# Shaping an antibody Fv against methylglyoxal synthase

The target is methylglyoxal synthase from Clostridia: MNVGLVAHDAKKMLMQNLCIAYQDILRKHTLYATATTGKVIEEVTNLSIHKFQVGHFGGMHQIGALIQNNEIDLLIFLQDPDNKQRTQGFYDVLNLCDKHNIPCATNLPTAEALIMALDRGDLDWREMYK

The starting Fv, numbered sequentially along each chain: VH: EVQLQQSGPDLVKPGASVKISCKTSGYSSIYFYFHWVKQSHGKSLEWIGGILLYFGEASYNQKFKDKATMTVDKSSSTGYMELRSLTSEDSAVYYCTRSPTMDSYEQYFEYWGQGTLVTVSS VL: DIQMTQTTSSLSASLGDRVTITCSASQGIDKALNWYQQKPDGTVKLLIYYASQLQSGVPSRFSGSGSGTDYSLTISNLEPEDIATYYCQQGYSYPRTFGGGTKLEIK

Predicted complex (target, then binder):
Amino acid sequence: MNVGLVAHDAKKMLMQNLCIAYQDILRKHTLYATATTGKVIEEVTNLSIHKFQVGHFGGMHQIGALIQNNEIDLLIFLQDPDNKQRTQGFYDVLNLCDKHNIPCATNLPTAEALIMALDRGDLDWREMYK
Amino acid sequence: EVQLQQSGPDLVKPGASVKISCKTSGYSSIYFYFHWVKQSHGKSLEWIGGILLYFGEASYNQKFKDKATMTVDKSSSTGYMELRSLTSEDSAVYYCTRSPTMDSYEQYFEYWGQGTLVTVSS
Amino acid sequence: DIQMTQTTSSLSASLGDRVTITCSASQGIDKALNWYQQKPDGTVKLLIYYASQLQSGVPSRFSGSGSGTDYSLTISNLEPEDIATYYCQQGYSYPRTFGGGTKLEIK
Repeated sequence: MNVGLVAHDAKKMLMQNLCIAYQDILRKHTLYATATTGKVIEEVTNLSIHKFQVGHFGGMHQIGALIQNNEIDLLIFLQDPDNKQRTQGFYDVLNLCDKHNIPCATNLPTAEALIMALDRGDLDWREMYK
Repeated sequence: EVQLQQSGPDLVKPGASVKISCKTSGYSSIYFYFHWVKQSHGKSLEWIGGILLYFGEASYNQKFKDKATMTVDKSSSTGYMELRSLTSEDSAVYYCTRSPTMDSYEQYFEYWGQGTLVTVSS
Repeated sequence: DIQMTQTTSSLSASLGDRVTITCSASQGIDKALNWYQQKPDGTVKLLIYYASQLQSGVPSRFSGSGSGTDYSLTISNLEPEDIATYYCQQGYSYPRTFGGGTKLEIK
């Protein structure tokens, strides 16, 4: 399964903690992340992450393209609810997930629940739509 | 609110080096880029480069890669830019600015320092 | 490198006017276009990011629009504090590049 990992800047330490806790599950899958999110995860885990390049088209556009092509099976996007300047890009990503029936977690409890569902095979139905 | 305080103006001789500091104050995430921008008198703004505070990883405008060196001190949330082998062409105001990490759709410069005047005299 | 062009280098308008400043990119930048205000004292502020998103604390009389290569900043109901130079900047690819600036003067 292809798993996207994104965290707003205030949530990057929370993303590190999540990935430490579930790395035995996550390592079984193909992981994509935006550049800085991917680097902070790799700092504290042994996960292999496909990181998008800095400086050419922002990382949200790159993950958005995979979502639009139905190539992401689970998105974990730990958002900052106190960020009054959230970009249209955040909302566009959520809308793309809804358009492709992609499970999406925007907070820690939902992310944990969906990672456990991933490990149980509850998301394997996505292969029938590709 | 986040504020960027730059070091004061410098008058320097040709061939010397100068190091400009930029200190972040106010509550903020530790995940951001410092960027440096040059403005020669009466001219537009030129991006020199950006450096990620957390990992110290820098990207330079090719035009400035042999002129500027950016460094950071994560513990004090301070960025530095050293300009070397100064000539009169380096006389300018230098701004520090911040952007979020590249986890957004694009890169914008959210907070700006007051600018530092560097004057290279003969 | 992506070249950013502001063809109007200076502009005069009356208080209360609607003013539009334009910016074009040498290639498509997918709305990765930002606007900055530089006051005469050198102070620089972000006004608009992602072509149309208003930065916190910026008055609602400022707005941005555009897509592809062509972008604009509009100031409705011009006020005295709007005397400044306005720069566009692309955040699409490295190196980040700025337009030449448009100086706004009030008659």

All structures and binding changes here are computed predictions, not laboratory measurements.

## The heavy-chain loops

The first variant puts glutamate in place of heavy Tyr33 and asparagine in place of heavy Asp103. Tyr33 grazes target Thr36 and Val54. Asp103, though near the like charge of target Asp9, forms a salt bridge with Lys12 and hydrogen bonds with Thr34 and Thr37. This variant is predicted to bind far more weakly than the starting design, which remains the template, the best design so far. No reliable pose emerges. Losing the salt bridge is a plausible cause, but either substitution could be responsible.

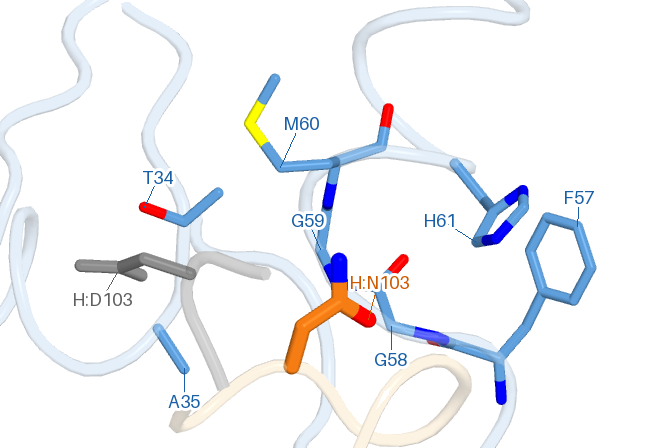
Asparagine (orange) in place of heavy Asp103 (gray), overlaid on the template's pose near target Thr34 and Met60 (blue). These views use one predicted model apiece and draw its polar contacts as dashes; the text follows the consensus of the predictions, so the two can differ.

Next come isoleucine in place of heavy Tyr31 and lysine in place of heavy Tyr105. Tyr31 rests against target Asp9, Lys12 and Val40, while Tyr105 covers target Met60, His61, Gly89 and Val93. The pair severely compromises predicted affinity and leaves the pose uncertain. A charged lysine probably suits Tyr105's partly hydrophobic patch poorly, and isoleucine may cover less surface than a ring.

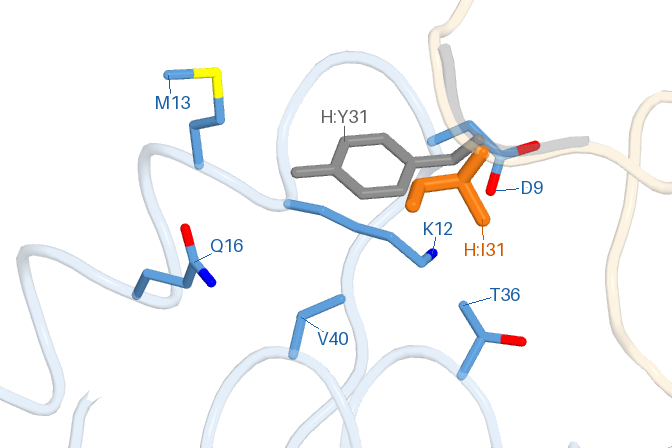
Isoleucine in place of heavy Tyr31, overlaid on the template's pose near target Asp9, Lys12 and Val40.

Now phenylalanine stands in place of heavy Tyr31, and aspartate in place of heavy Tyr54, which lies against target Glu43 and hydrogen-bonds to it. The prediction: a worse binder. Its contacts cannot be trusted, but aspartate may repel Glu43, and the hydroxyl lost at heavy position 31 may also matter.

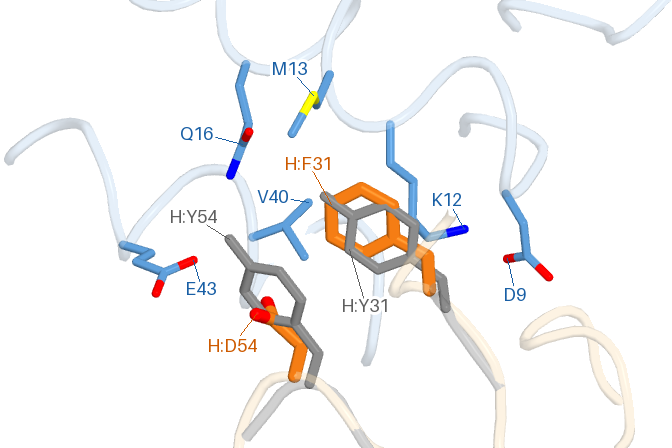
Phenylalanine in place of heavy Tyr31 and aspartate in place of heavy Tyr54, with target Lys12, Val40 and Glu43.

Consider aspartate in place of heavy Glu57, which lies along target Lys39 and forms a salt bridge with it. This variant is predicted to bind more strongly and becomes the template. Asp57 keeps the bridge without the packing, and heavy Asp103 no longer packs against target Thr34. A shorter side chain may pay less to be held still, although the contacts alone do not explain the gain.

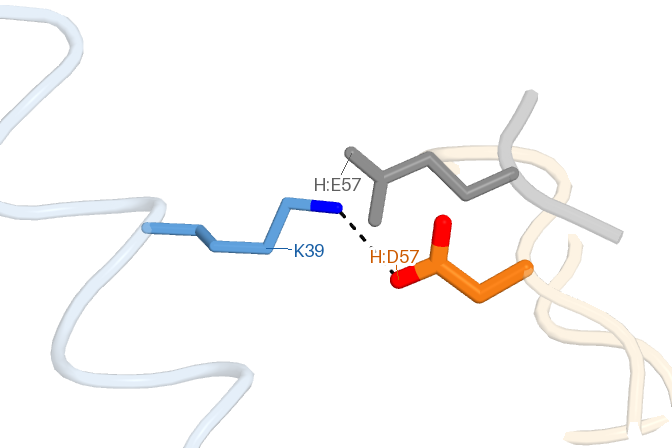
Aspartate in place of heavy Glu57, beside target Lys39.

## CDR-H3 and the neighbouring light chain

The next variant has phenylalanine in place of heavy Ser29, which brushes target Asp9, and tyrosine in place of heavy Glu106, which leans on target Arg86 and hydrogen-bonds to the backbone of Gln88 and Gly89. Together they sharply reduce predicted affinity, with no dependable pose. Tyrosine probably cannot reproduce a carboxylate's backbone bonds, but the two effects are not separated.

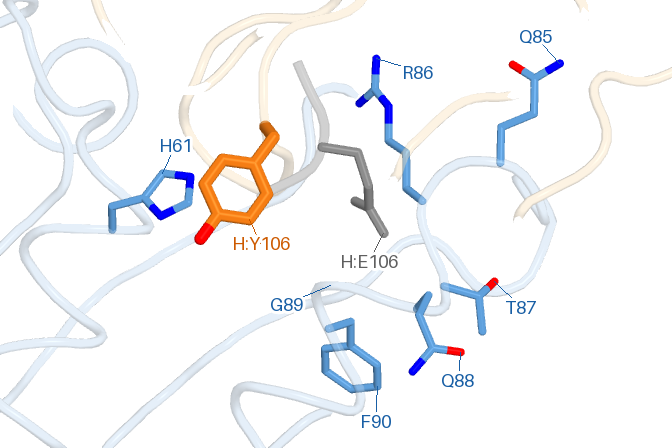
Tyrosine in place of heavy Glu106, overlaid on the template's pose near target Arg86, Gln88 and Gly89.

Aspartate in place of the same heavy Glu106 is paired with lysine in place of light Tyr49, a framework residue hydrogen-bonded to the backbone of target Gln85. The computed result: a worse binder. Lys49 keeps that bond and adds packing, whereas Asp106 makes no lasting contact. Here the shorter acid seems unable to reach its partners.

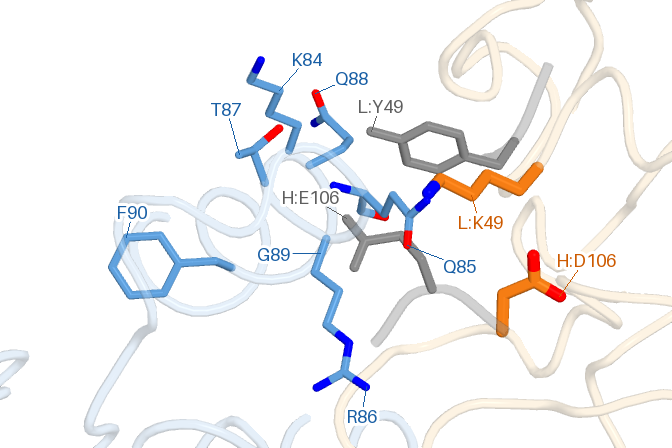
Lysine in place of light Tyr49 and aspartate in place of heavy Glu106, along target Lys84 to Phe90.

Take glutamine in place of heavy Asp103, asparagine in place of light Ser56 and histidine in place of light Tyr94. Asp103 engages target Lys12, Thr34 and Thr37, Ser56 skims target Gln85, and Tyr94 covers target Val54 and Gly55, bonding to the latter backbone to backbone. The variant is expected to bind far more weakly than the template, and its placement is unresolved. Both neutral replacements for Asp103 accompany large losses, suggesting that its charge matters, though neither is tested alone.

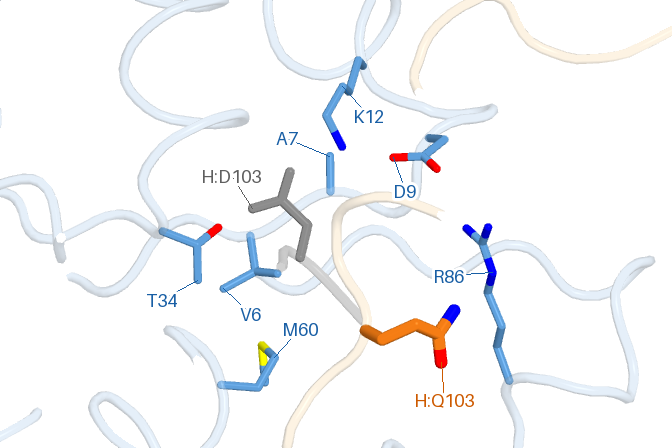
Glutamine in place of heavy Asp103, overlaid on the template's pose near target Asp9, Lys12 and Thr34.

Another variant has proline in place of heavy Tyr54, asparagine in place of light Asp30 and tryptophan in place of light Tyr94. The tyrosines make the contacts already described, and Asp30 just reaches target His61. These substitutions leave predicted affinity about the same and are not carried forward. Pro54 lets go of target Glu43, Asn30 still grazes target His61, and Trp94 holds only target Val54. Tyr54's hydrogen bond therefore looks dispensable, unless another change compensates.

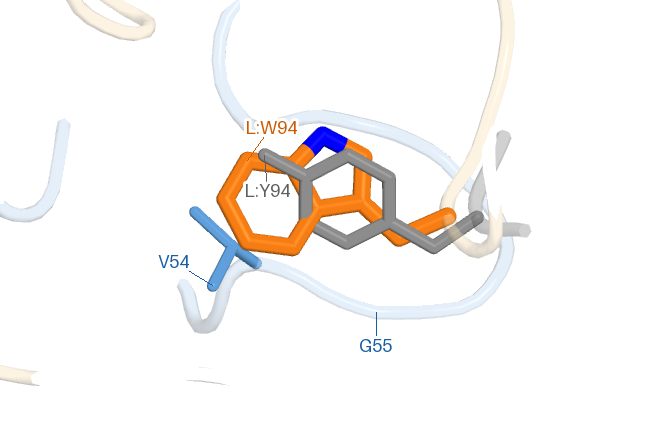
Tryptophan in place of light Tyr94, with target Val54 and Gly55.

Now try leucine in place of heavy Thr101, threonine in place of light Ser93 and phenylalanine in place of light Tyr94. Thr101 hydrogen-bonds to target Asp9 and touches Thr36, while Ser93 packs and hydrogen-bonds at target His56, beside Tyr94's patch. The prediction: a far worse binder, with no trustworthy pose. Since light position 94 can accept tryptophan, suspicion leans toward the other changes, particularly leucine, which has no hydroxyl to offer Asp9.

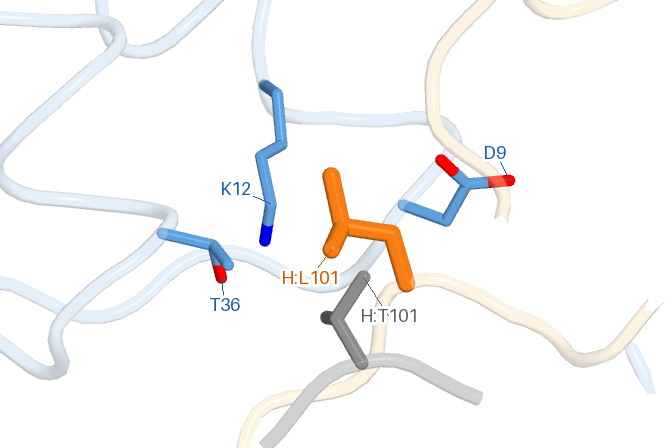
Leucine in place of heavy Thr101, with target Asp9, Lys12 and Thr36.

Glutamate returns in place of heavy Asp57, the partner of target Lys39, along with tryptophan in place of light Tyr49 and valine in place of light Tyr92. Tyr49 bonds to target Gln85, and Tyr92 rests on target Phe57 and His61. This variant is modelled to bind about as strongly as the template, which is retained. Glu57 keeps the salt bridge, Trp49 lies against Gln85, and Val92 meets Phe57 with packing and a backbone bond. The pose shifts, and new CDR-H3 backbone bonds to target Gly58 and Gly59 may offset losses such as light Tyr50's contacts with target Gln88 and Asp92.

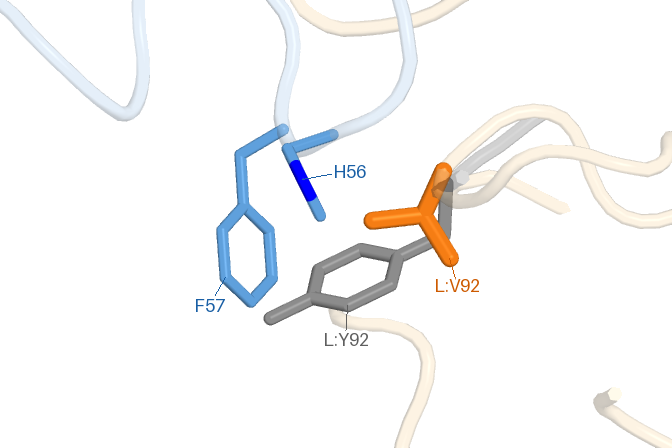
Valine in place of light Tyr92 near target His56 and Phe57, with the template overlaid on the new pose.

## Around target Asp9, Phe57 and His61

Phenylalanine in place of heavy Ser29, at the edge of target Asp9, now appears alone. The substitution greatly compromises predicted affinity, even though the ring gains contact with target Ala10. The contacts do not explain this, but CDR-H1 may need a small or polar residue here. This change could by itself account for the earlier loss alongside heavy Tyr106.

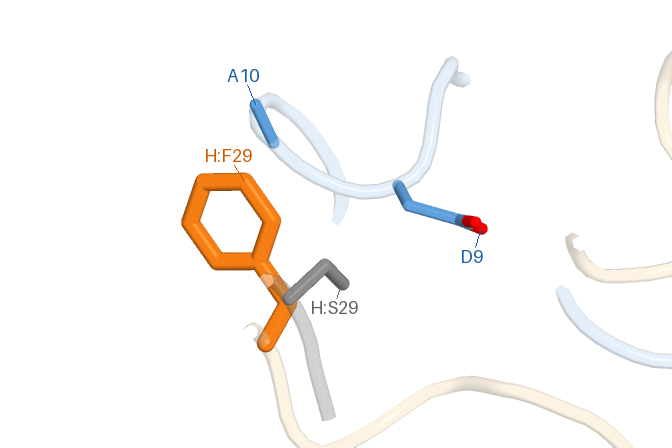
Phenylalanine in place of heavy Ser29, with target Asp9 and Ala10.

Next are leucine in place of heavy Gln107 and alanine in place of light Gly91. Neither original residue touches the target consistently. The computed result: a far better binder, and the new template. Both new side chains only graze target His61, but heavy Ser104 now meets target Arg86, and target Gln85 gains packing from heavy Glu106 and a hydrogen bond from heavy Tyr108. One or both substitutions may act indirectly, settling CDR-H3 into a better-fitting shape.

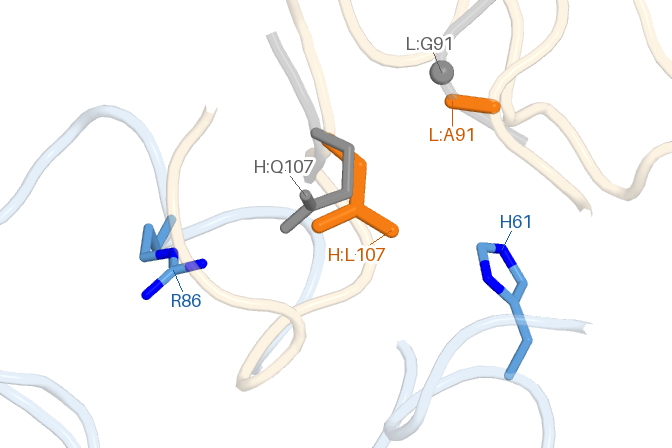
Leucine in place of heavy Gln107 and alanine in place of light Gly91, with target His61 and Arg86.

On this template, phenylalanine goes in place of heavy Ser29, now hydrogen-bonded to target Asp9, and aspartate in place of heavy Tyr108, which holds target Gln85. The variant is predicted to bind far more weakly. Phe29 presses against target Asp9 and Ala10, Asp108 finds no stable partner, and CDR-H2 loses packing at target Lys39 and Glu43. Phe29 is the likelier culprit given its earlier showing, so the cost of Asp108 remains unknown.

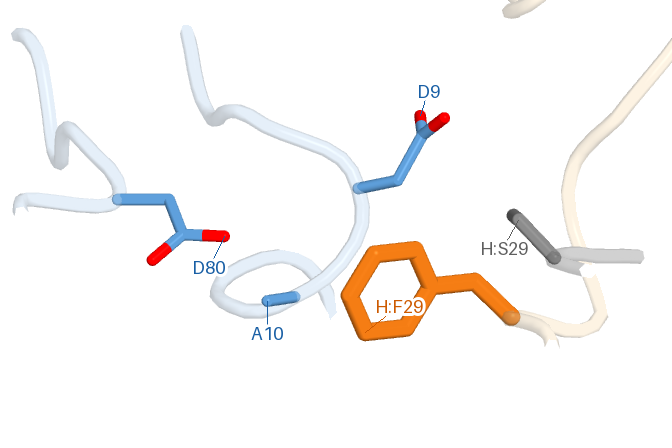
Phenylalanine in place of heavy Ser29, with target Asp9, Ala10 and Asp80.

Consider leucine in place of heavy Tyr33, glutamate in place of heavy Met102 and glycine in place of light Ala32. Both heavy residues touch target Val54, and Met102 also meets target Gly58 and shares a backbone bond with Met60. Ala32 skims target His61. The combination boosts predicted affinity and becomes the template. Glu102 keeps the Gly58 and Met60 contacts, while Gly32 makes no steady contact. Target Phe57 trades light Tyr92 and Ser93 for heavy Leu33, Leu52, Ser59 and Glu102 and light Tyr94. Enclosing that hydrophobic ring probably outweighs the loss of heavy Tyr108's hydrogen bond, though no single substitution can be credited.

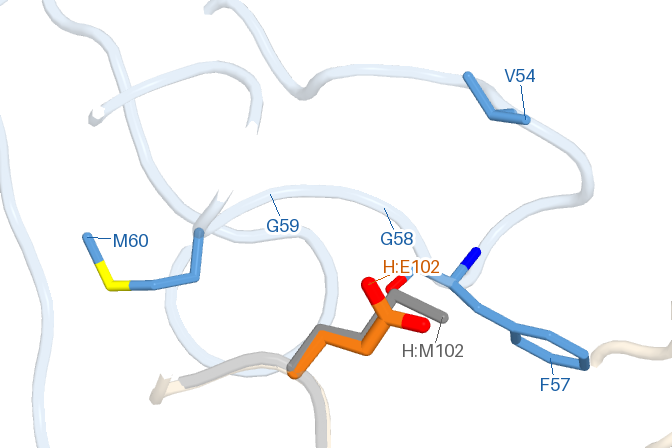
Glutamate in place of heavy Met102, with target Phe57, Gly58 and Met60.

Now the heavy chain takes glutamate in place of Ser59, proline in place of Tyr105 and proline in place of Glu110. Ser59 touches target Phe57, Tyr105 fills the patch around target Met60 and Val93, and Glu110 hydrogen-bonds to target Gln85. The prediction: a far worse binder. Glu59 and Pro110 lose hold of the target, and Pro105 only brushes Phe57. The pose shifts, taking heavy Leu33 and Leu52 off that ring. The prolines may distort CDR-H3 besides removing its contacts.

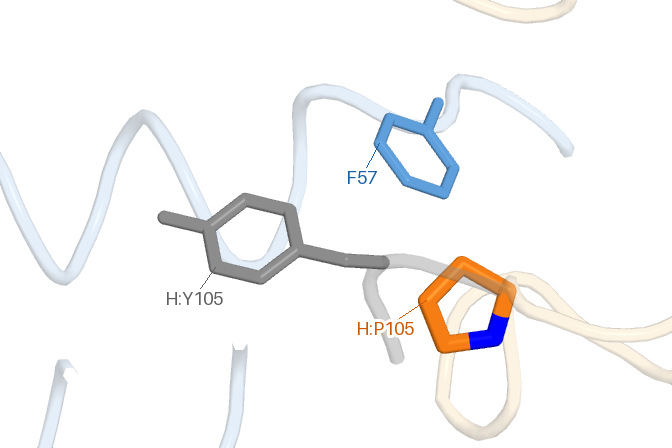
Proline in place of heavy Tyr105 near target Phe57, with the template overlaid on the new pose.

## The whole interface

The best design carries heavy Leu33, Asp57, Glu102 and Leu107 with light Gly32 and Ala91. It is predicted to bind far better than the start, with a confidently modelled interface.

Its sequence: VH: EVQLQQSGPDLVKPGASVKISCKTSGYSSIYFLFHWVKQSHGKSLEWIGGILLYFGDASYNQKFKDKATMTVDKSSSTGYMELRSLTSEDSAVYYCTRSPTEDSYELYFEYWGQGTLVTVSS VL: DIQMTQTTSSLSASLGDRVTITCSASQGIDKGLNWYQQKPDGTVKLLIYYASQLQSGVPSRFSGSGSGTDYSLTISNLEPEDIATYYCQQAYSYPRTFGGGTKLEIK

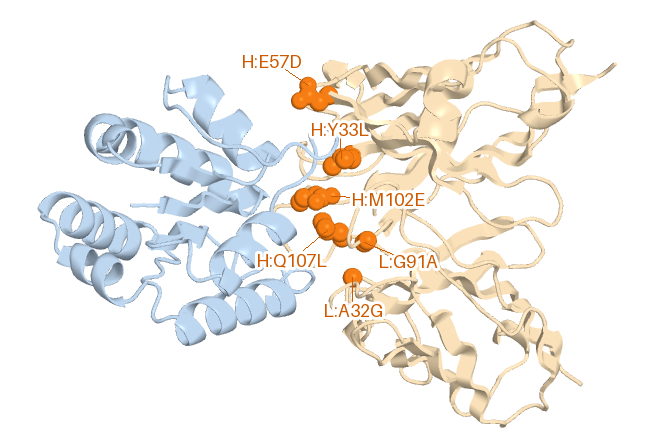
The final complex, with the target pale blue, the binder pale orange and the changed side chains as orange spheres.

The predictions favor an interface led by the heavy chain, with acids of suitable reach: Asp103 for target Lys12, Thr34 and Thr37, Asp57 for target Lys39, and the longer Glu106 for the backbone of target Gln88 and Gly89. They favor keeping aromatic heavy Tyr31 against target Val40 and heavy Tyr105 against target Met60 and Val93. They also reward nonpolar packing around target Phe57, supplied partly by heavy Leu33 and Leu52 and light Tyr94, and the aliphatic pair of heavy Leu107 and light Ala91 near target His61.

Heavy Tyr54 and light Tyr49, Tyr92 and Tyr94 appear to allow some substitution. The clearest thing to avoid is phenylalanine at heavy position 29, where the small, polar serine is preferred. On the weaker evidence of combined substitutions, the predictions also disfavor neutralizing heavy Asp103, shortening heavy Glu106, putting leucine in place of heavy Thr101, or removing the ring of heavy Tyr105.